The surface this nanobody covers is a patch of beta strands, with an exposed phenylalanine, backbone groups available for hydrogen bonding, and charged residues on the neighbouring loops. It belongs to the B5 domain of the phenylalanine--tRNA ligase beta subunit from Trichormus variabilis.

Target sequence: TWSRSIFLRLDRVNEVLGPINVGETGELEAKDVERTLTALGCELTPAGEGTWNVSVPPYRYRDLEREIDLIEEVARLYGYDNFCD

Starting nanobody: EVQLLESGGGEVQPGGSLRLSCAASGFTLSRFYMSWYRQAPGKQREWVSTIDPGGGTQYAESVKGRFTISRDNAKNTLYLQMSSLRAEDTAVYYCARLGYYNSPGDPDENGPVWGQGTLVTVKP

Predicted complex (target, then binder):
């Protein structure tokens, strides 16, 4: 079975998006990434602590091509109002 | 053609050791994130360990200190050295090529590549 996948790292997500203004750590956690991208229709295969191979649904191939695209979707679904700056 | 072939599984007593091998063909193993997973009957496949192209390693908490992932680039083979084995380690073990980066038009736009698995049974 053919599908596009993208390697995604939690530390890169937090590096790009910066701190959040909720929660105890001020950072997104693995569960936040898993919840948002699963809701988007992605299938996440764990590849390490805070690291996944993310299978992209075919109807999103046009706009979900690289790690940064997944990071932007996490931010959008998590809610931009939750980020500092 | 890209293929992964696991071997080295078998029966072992608690506290014992096994070394799993994953022979890769059709690609250069050291250029990819390579991982081991396991699946016990009736359970979801779970991640065990990953080695990155630079040689960095990560382990699931349940196996840290007991399992060691490694590779031999000359043989294009991935290994999982398992020690201090417990009953809960009983599972079919799979190696996988996870890739590193996908881009538009990349001819390797595939999901993870999986081997067929090798059974490890830790007897009481």
């Amino acid at each position: 079975t053919w599908s596009r996948s993208i390697f995604l790292r939690l530390d890169r997500v937090n590096e790009v998006l910066g701190p959040i203004n909720v929660g105890e750590t001020g950072e997104l956690e693995a569960k936040d990434v898993e919840r948002t991208l699963t809701a988007l229709g992605c299938e996440l295969t764990p590849a390490g602590e805070g690291t996944w191979n993310v299978s992209v649904p075919p109807y999103r191939y046009r706009d979900l091509e690289r790690e940064i695209d997944l990071i932007e979707e996490v931010a959008r679904l998590y809610g931009y109002d939750n980020f500092c700056d | 053609e890209v293929q992964l072939l696991e071997s080295g599984g078998g029966e072992v007593q608690p506290g014992g050791s096994l070394r799993l091998s994953c022979a890769a063909s059709g690609f250069t193993l050291s250029r990819f994130y390579m991982s081991w997973y396991r699946q016990a009957p009736g359970k979801q496949r779970e991640w065990v360990s990953t080695i990155d192209p630079g040689g960095g390693t990560q382990y699931a908490e349940s196996v840290k200190g007991r399992f060691t992932i490694s590779r031999d680039n000359a043989k294009n083979t991935l290994y999982l050295q398992m020690s201090s084995l417990r009953a809960e380690d009983t599972a079919v073990y799979y190696c996988a090529r996870l890739g590193y980066y996908n881009s538009p038009g990349d001819p390797d736009e595939n999901g993870p590549v999986w081997g067929q698995g090798t059974l490890v049974t830790v007897k009481p």

Every structure and binding outcome here comes from computation, with nothing measured in the lab. Residues are numbered sequentially along each chain, without an antibody numbering scheme.

At the start, the binder's framework residues Y37 and W47 join CDR2 along the target's T45 to E49 stretch. CDR1 meets the phenylalanine, F7, while CDR3 reaches the target's N-terminal residues and R66. Each design adds a pair of mutations to the running best, so its outcome belongs to the pair.

The first design combines Y33Q and Y101W. In CDR1, Y33 rests against the target's F7, while Y101 in CDR3 has no steady partner. The pair is predicted to be damaging, and the starting design stays. No reliable pose emerges, so the loss of aromatic packing on F7 is only a possible cause.

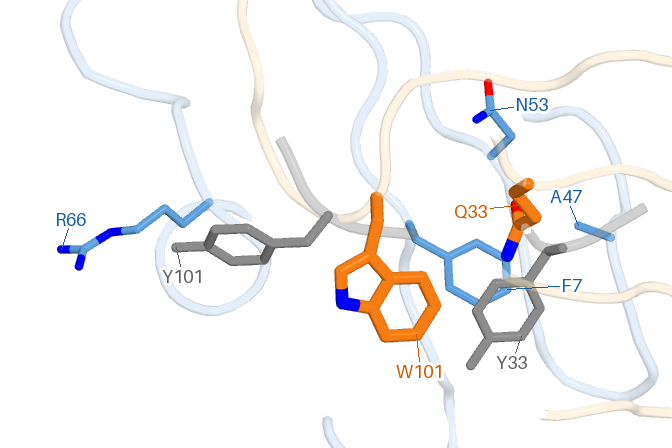
Y33Q and Y101W near target F7, A47, N53 and R66, with old side chains in gray, new ones in orange and target residues in blue. Dashes in these pictures mark polar contacts in a single prediction; the text goes by what most predictions agree on, which may be fewer bonds.

Next come Y100D and P112M, both in CDR3. Y100 grazes the target's F7, and P112 brushes its S5, N53 and S55. The modelled interface improves greatly, making this the running best. The pose shifts: M112 lies against target T45 and N53 and hydrogen bonds through its backbone to S5, while D100 lightly touches S5 to F7. The binder's N110 also gains a backbone bond to S5, and its P107 meets target Y61. Replacing proline frees a backbone NH and adds a flexible side chain, which may help CDR3 settle against the strands.

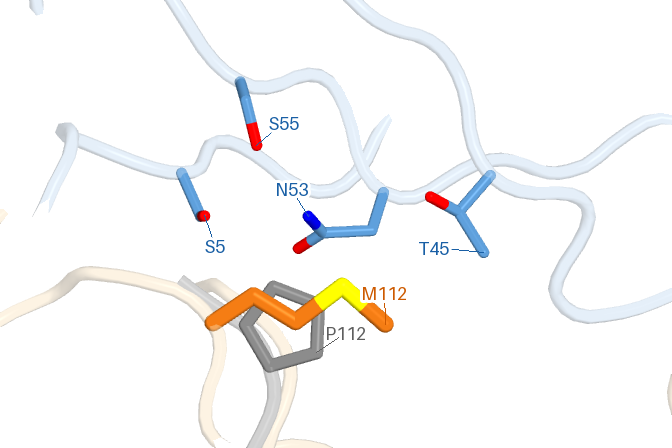
P112M beside target S5, T45, N53 and S55.

P104M and M112G alter two CDR3 contacts, that of P104 with target E65 and R66 and that of M112 with S5, T45 and N53. The modelled interface deteriorates sharply, and neither mutation is kept. The binder cannot be placed with confidence. Plausibly, glycine gives up the methionine's packing while both changes loosen the loop.

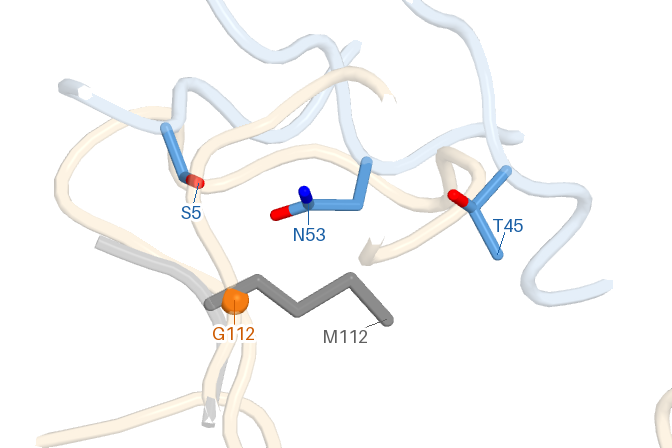
M112G laid onto the earlier pose, with target S5, T45 and N53.

The following design carries Q58E in CDR2 and V113W in CDR3. Q58 skims the target's A47 to E49 and T51, and V113 just reaches its W2. This combination is predicted to be highly damaging and is dropped. There is no dependable pose to inspect, but a new negative charge near target E49 could be repelled, and tryptophan may be hard to fit.

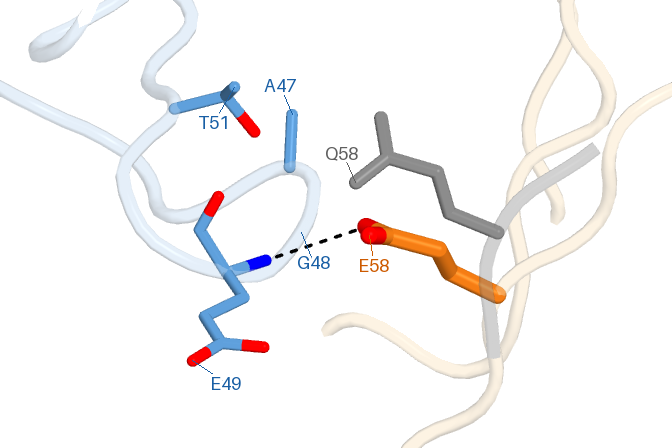
Q58E with target A47, G48, E49 and T51.

D100Y restores a tyrosine where aspartate brushes target S5 to F7, and M112I replaces the methionine lying on T45 and N53. The modelled interface deteriorates markedly, so D100 and M112 remain. I112 reaches T45 and N53 but lacks the backbone bond to S5, and the binder's P107 leaves target R4 and Y61. Either the branched isoleucine or the bulkier tyrosine may shift the loop.

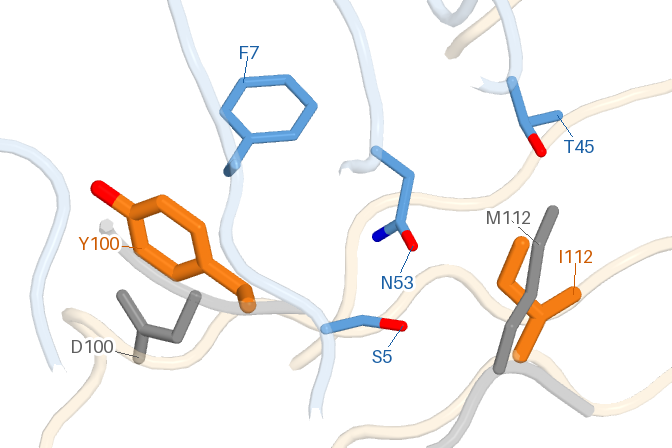
M112I and D100Y among target S5, F7, T45 and N53.

Y33R and L98M change two residues that press on the target's F7, with L98 in CDR3 also touching N53. The prediction is strongly damaging, and the running best stands. R33 still meets F7, but M98 trades F7 and N53 for A47, and the binder's N110 loses its bond to target S5. A poorer fit around the phenyl ring is a likely reason.

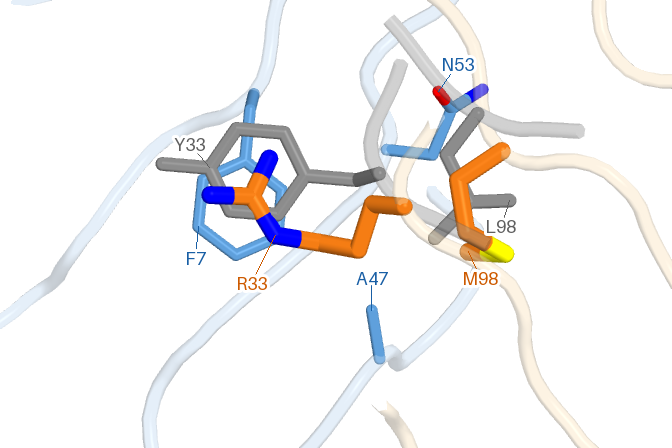
L98M and Y33R around target F7, A47 and N53.

Another design pairs T50V with P107Q. T50 in CDR2 hydrogen bonds to the backbone of target A47, and P107 in CDR3 leans on R4 and Y61. Here the modelled interface deteriorates, and both mutations are discarded. V50 only grazes A47, while Q107 keeps Y61 but loses R4. Valine resembles threonine in shape but has no hydroxyl, so the missing hydrogen bond may be part of the cost.

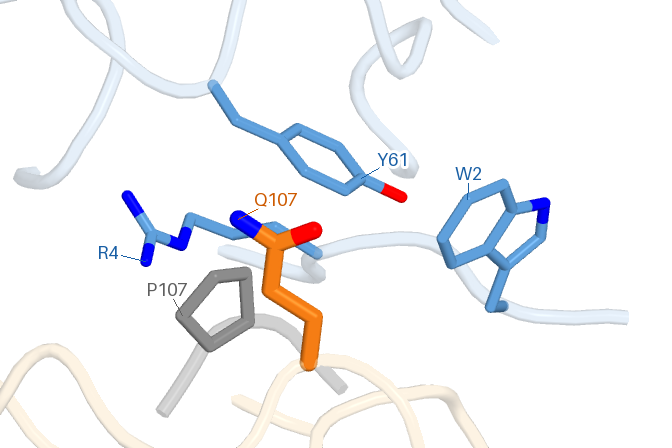
P107Q near target W2, R4 and Y61.

Y33P replaces the tyrosine on target F7, and N102D changes a CDR3 residue whose backbone bonds to target R66. Together they are predicted to be advantageous, and both join the running best. P33 maintains the contact with F7, and D102 forms a salt bridge with R66. Elsewhere, the binder's Q58 gains a hydrogen bond to target T51, and its D100 a backbone bond to F7. The charge pairing may help, as may a compact ring that lets neighbouring residues approach.

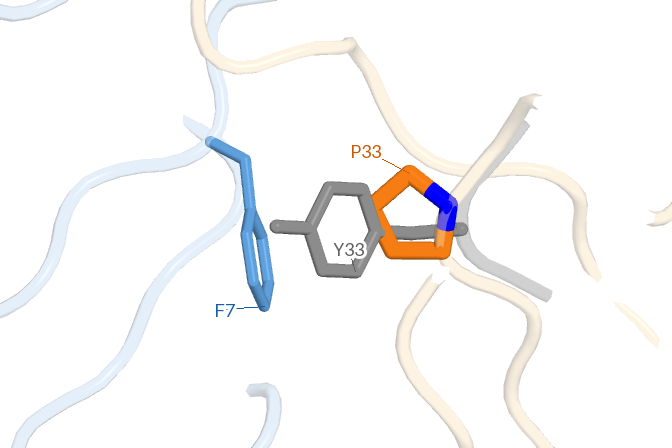
Y33P against target F7.

P53G and Y101S follow. P53 in CDR2 has no lasting contact, whereas Y101 now lies against target F7, R9 and E67 and shares a backbone bond with E67. The modelled interface improves, and this becomes the running best. G53 also has no steady partner. S101 keeps the E67 contacts and hydrogen bonds to the backbone of F7, although the binder's D100 loses its own bond there. The binder's T50 and D52 now reach F7, perhaps because serine leaves more room or glycine lets CDR2 adjust.

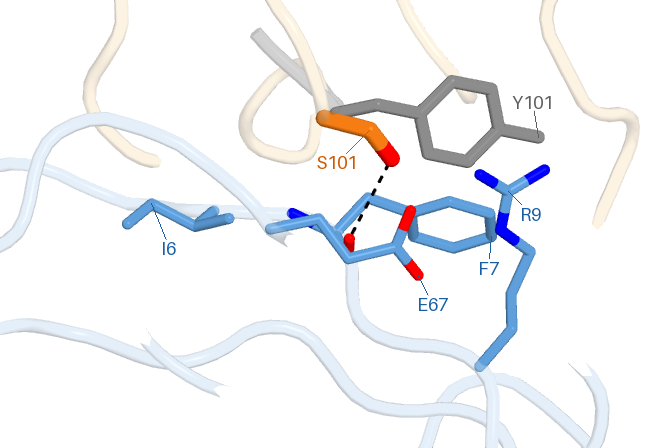
Y101S with target I6, F7, R9 and E67.

With P33W and M112H, aromatic rings replace the proline on target F7 and the methionine on S5, T45 and N53. The result is predicted to be severely damaging, and the design is set aside. No trustworthy pose is found, though both sites may struggle to accommodate broad, rigid side chains.

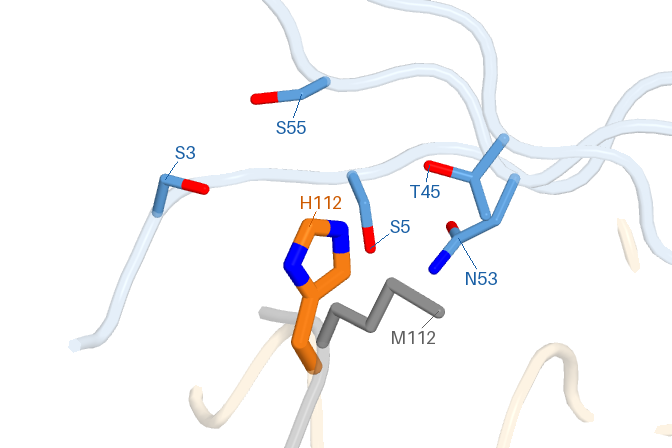
M112H near target S3, S5, T45, N53 and S55.

D108L and N110L put leucines into CDR3, where D108 sits against target W2 and N110 lightly touches S5. They are predicted to be tolerated, with about the same result as the running best, which is retained. L108 has no steady contact, and L110 skims S3 to S5. The binder's G111 gains a backbone bond to target S3 while its P107 loses Y61, so gains and losses may cancel.

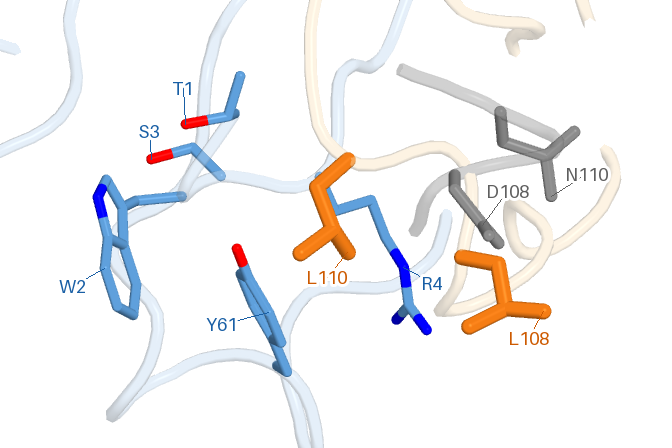
N110L and D108L with target T1, W2, S3, R4 and Y61, the old binder laid onto the new pose.

S101Y and M112P bring back two starting residues. S101 bonds to target F7 and E67, and M112 spans S5, T45 and N53. The modelled interface deteriorates substantially, so neither reversion is adopted. Y101 recovers its packing on F7 and R9, but P112 merely rests on S5, without the hydrogen bond or the T45 and N53 contacts. The binder's D52 also leaves F7. These losses probably outweigh anything the tyrosine adds.

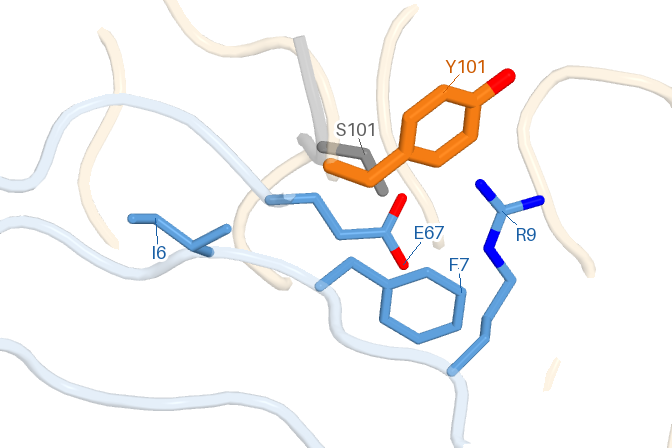
S101Y beside target I6, F7, R9 and E67.

In L98D and S101K, charges replace the leucine on target F7 and N53 and the serine bonded to F7 and E67. This design is predicted to be very damaging and goes no further. Its pose is uncertain, but burying aspartate beside a phenyl ring should be costly, and lysine may sit poorly near target R9 despite the nearby E67.

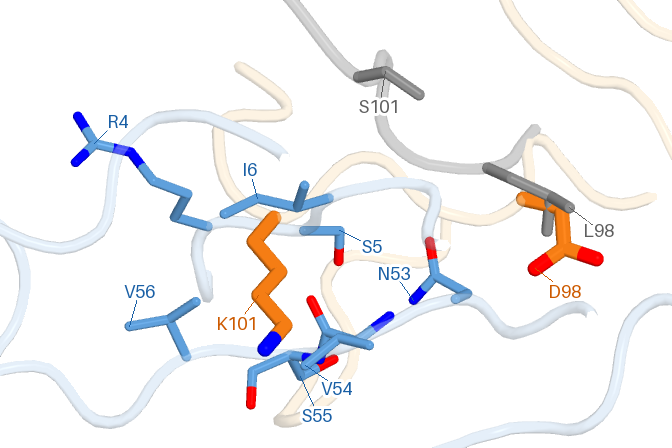
S101K and L98D laid onto the earlier pose, with target R4 to I6 and N53 to V56.

P33F and D52V, in CDR1 and CDR2, both change residues touching the target's F7. The modelled interface deteriorates steeply, leaving the running best in place. F33 contacts F7, but V52 finds no steady partner. The binder's W47 loses target P46, and its Q58 loses G48 and T51, suggesting that the changes disturb the fit along the neighbouring strands.

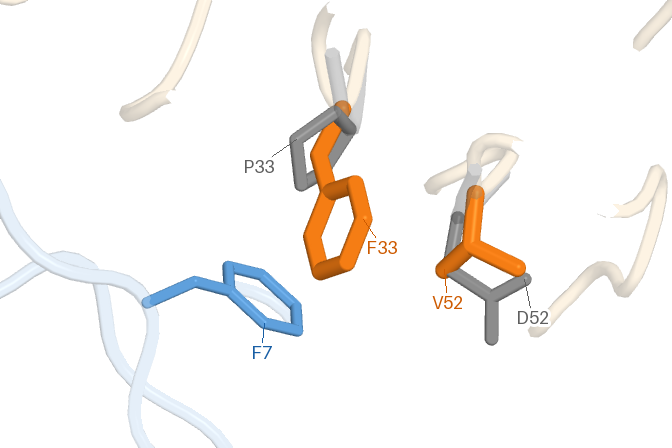
P33F and D52V around target F7.

P33Y returns tyrosine to the position on target F7, while D108E lengthens the acid lying on W2. The pair is predicted to be damaging and is not carried forward. Both new residues keep those partners, yet the binder's T50 and D52 lose F7 and its Q58 loses G48. The larger ring may hold CDR2 away from the target.

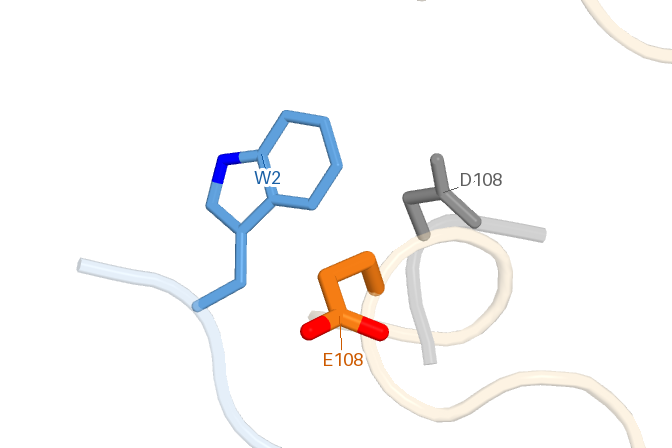
D108E next to target W2.

T50W and G111M enlarge two small residues. T50 touches target F7 and bonds to the A47 backbone, and G111 in CDR3 brushes S3 and S5. The modelled interface deteriorates greatly, and the running best is unchanged. W50 keeps the threonine's contacts and M111 reaches target W2, but the binder's W47 loses its packing on P46 and its bond to A47, and D52 comes off F7. The added bulk seems to displace existing contacts.

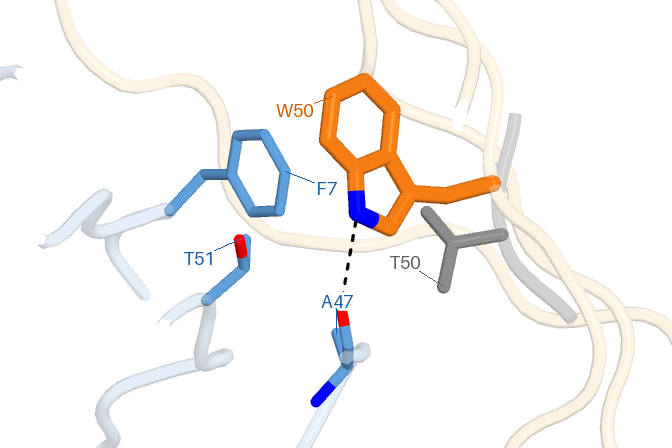
T50W with target F7, A47 and T51.

The best design overall is the one that adds P53G and Y101S to the earlier Y100D, P112M, Y33P and N102D. Its modelled interface is confidently placed and greatly improved over the start.

Final nanobody: EVQLLESGGGEVQPGGSLRLSCAASGFTLSRFPMSWYRQAPGKQREWVSTIDGGGGTQYAESVKGRFTISRDNAKNTLYLQMSSLRAEDTAVYYCARLGDSDSPGDPDENGMVWGQGTLVTVKP

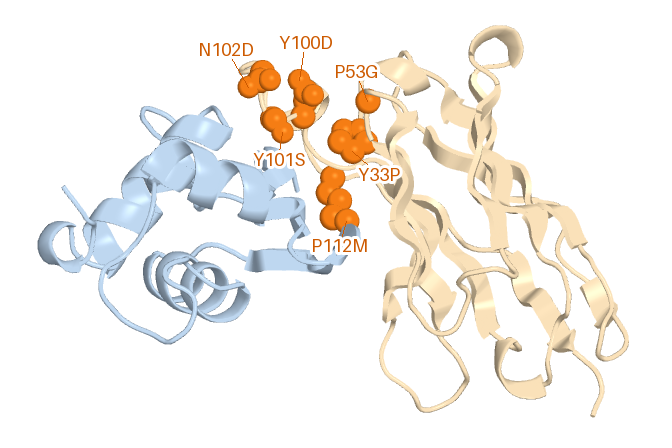
The final complex, with the target in pale blue, the binder in pale orange and the side chains that differ from the start as orange spheres.

Against this target, the predictions favor a close fit of modest side chains around F7, supplied by the binder's P33, T50, D52 and L98. They also favor hydrogen bonds to the target's backbone, from binder Y37, W47, T50 and Q58 along P46 to E49, and from G99 and the small, polar S101 at F7. At binder position 112, methionine does best among the residues tried, combining a backbone bond to target S5 with packing on T45 and N53. At the rim, the binder's D102 and P104 meet target R66, though the salt bridge is absent from the final model, and positions 108 and 110 appear more forgiving.

The predictions disfavor designs with bulky residues at binder positions 33 or 50, a negative charge at 58 or 98, lysine at 101, or no hydroxyl at 50. Because the mutations come in pairs, each of these preferences is an inference. Together they point to a binder that fits closely around F7 and keeps its hydrogen bonds to the surrounding strands.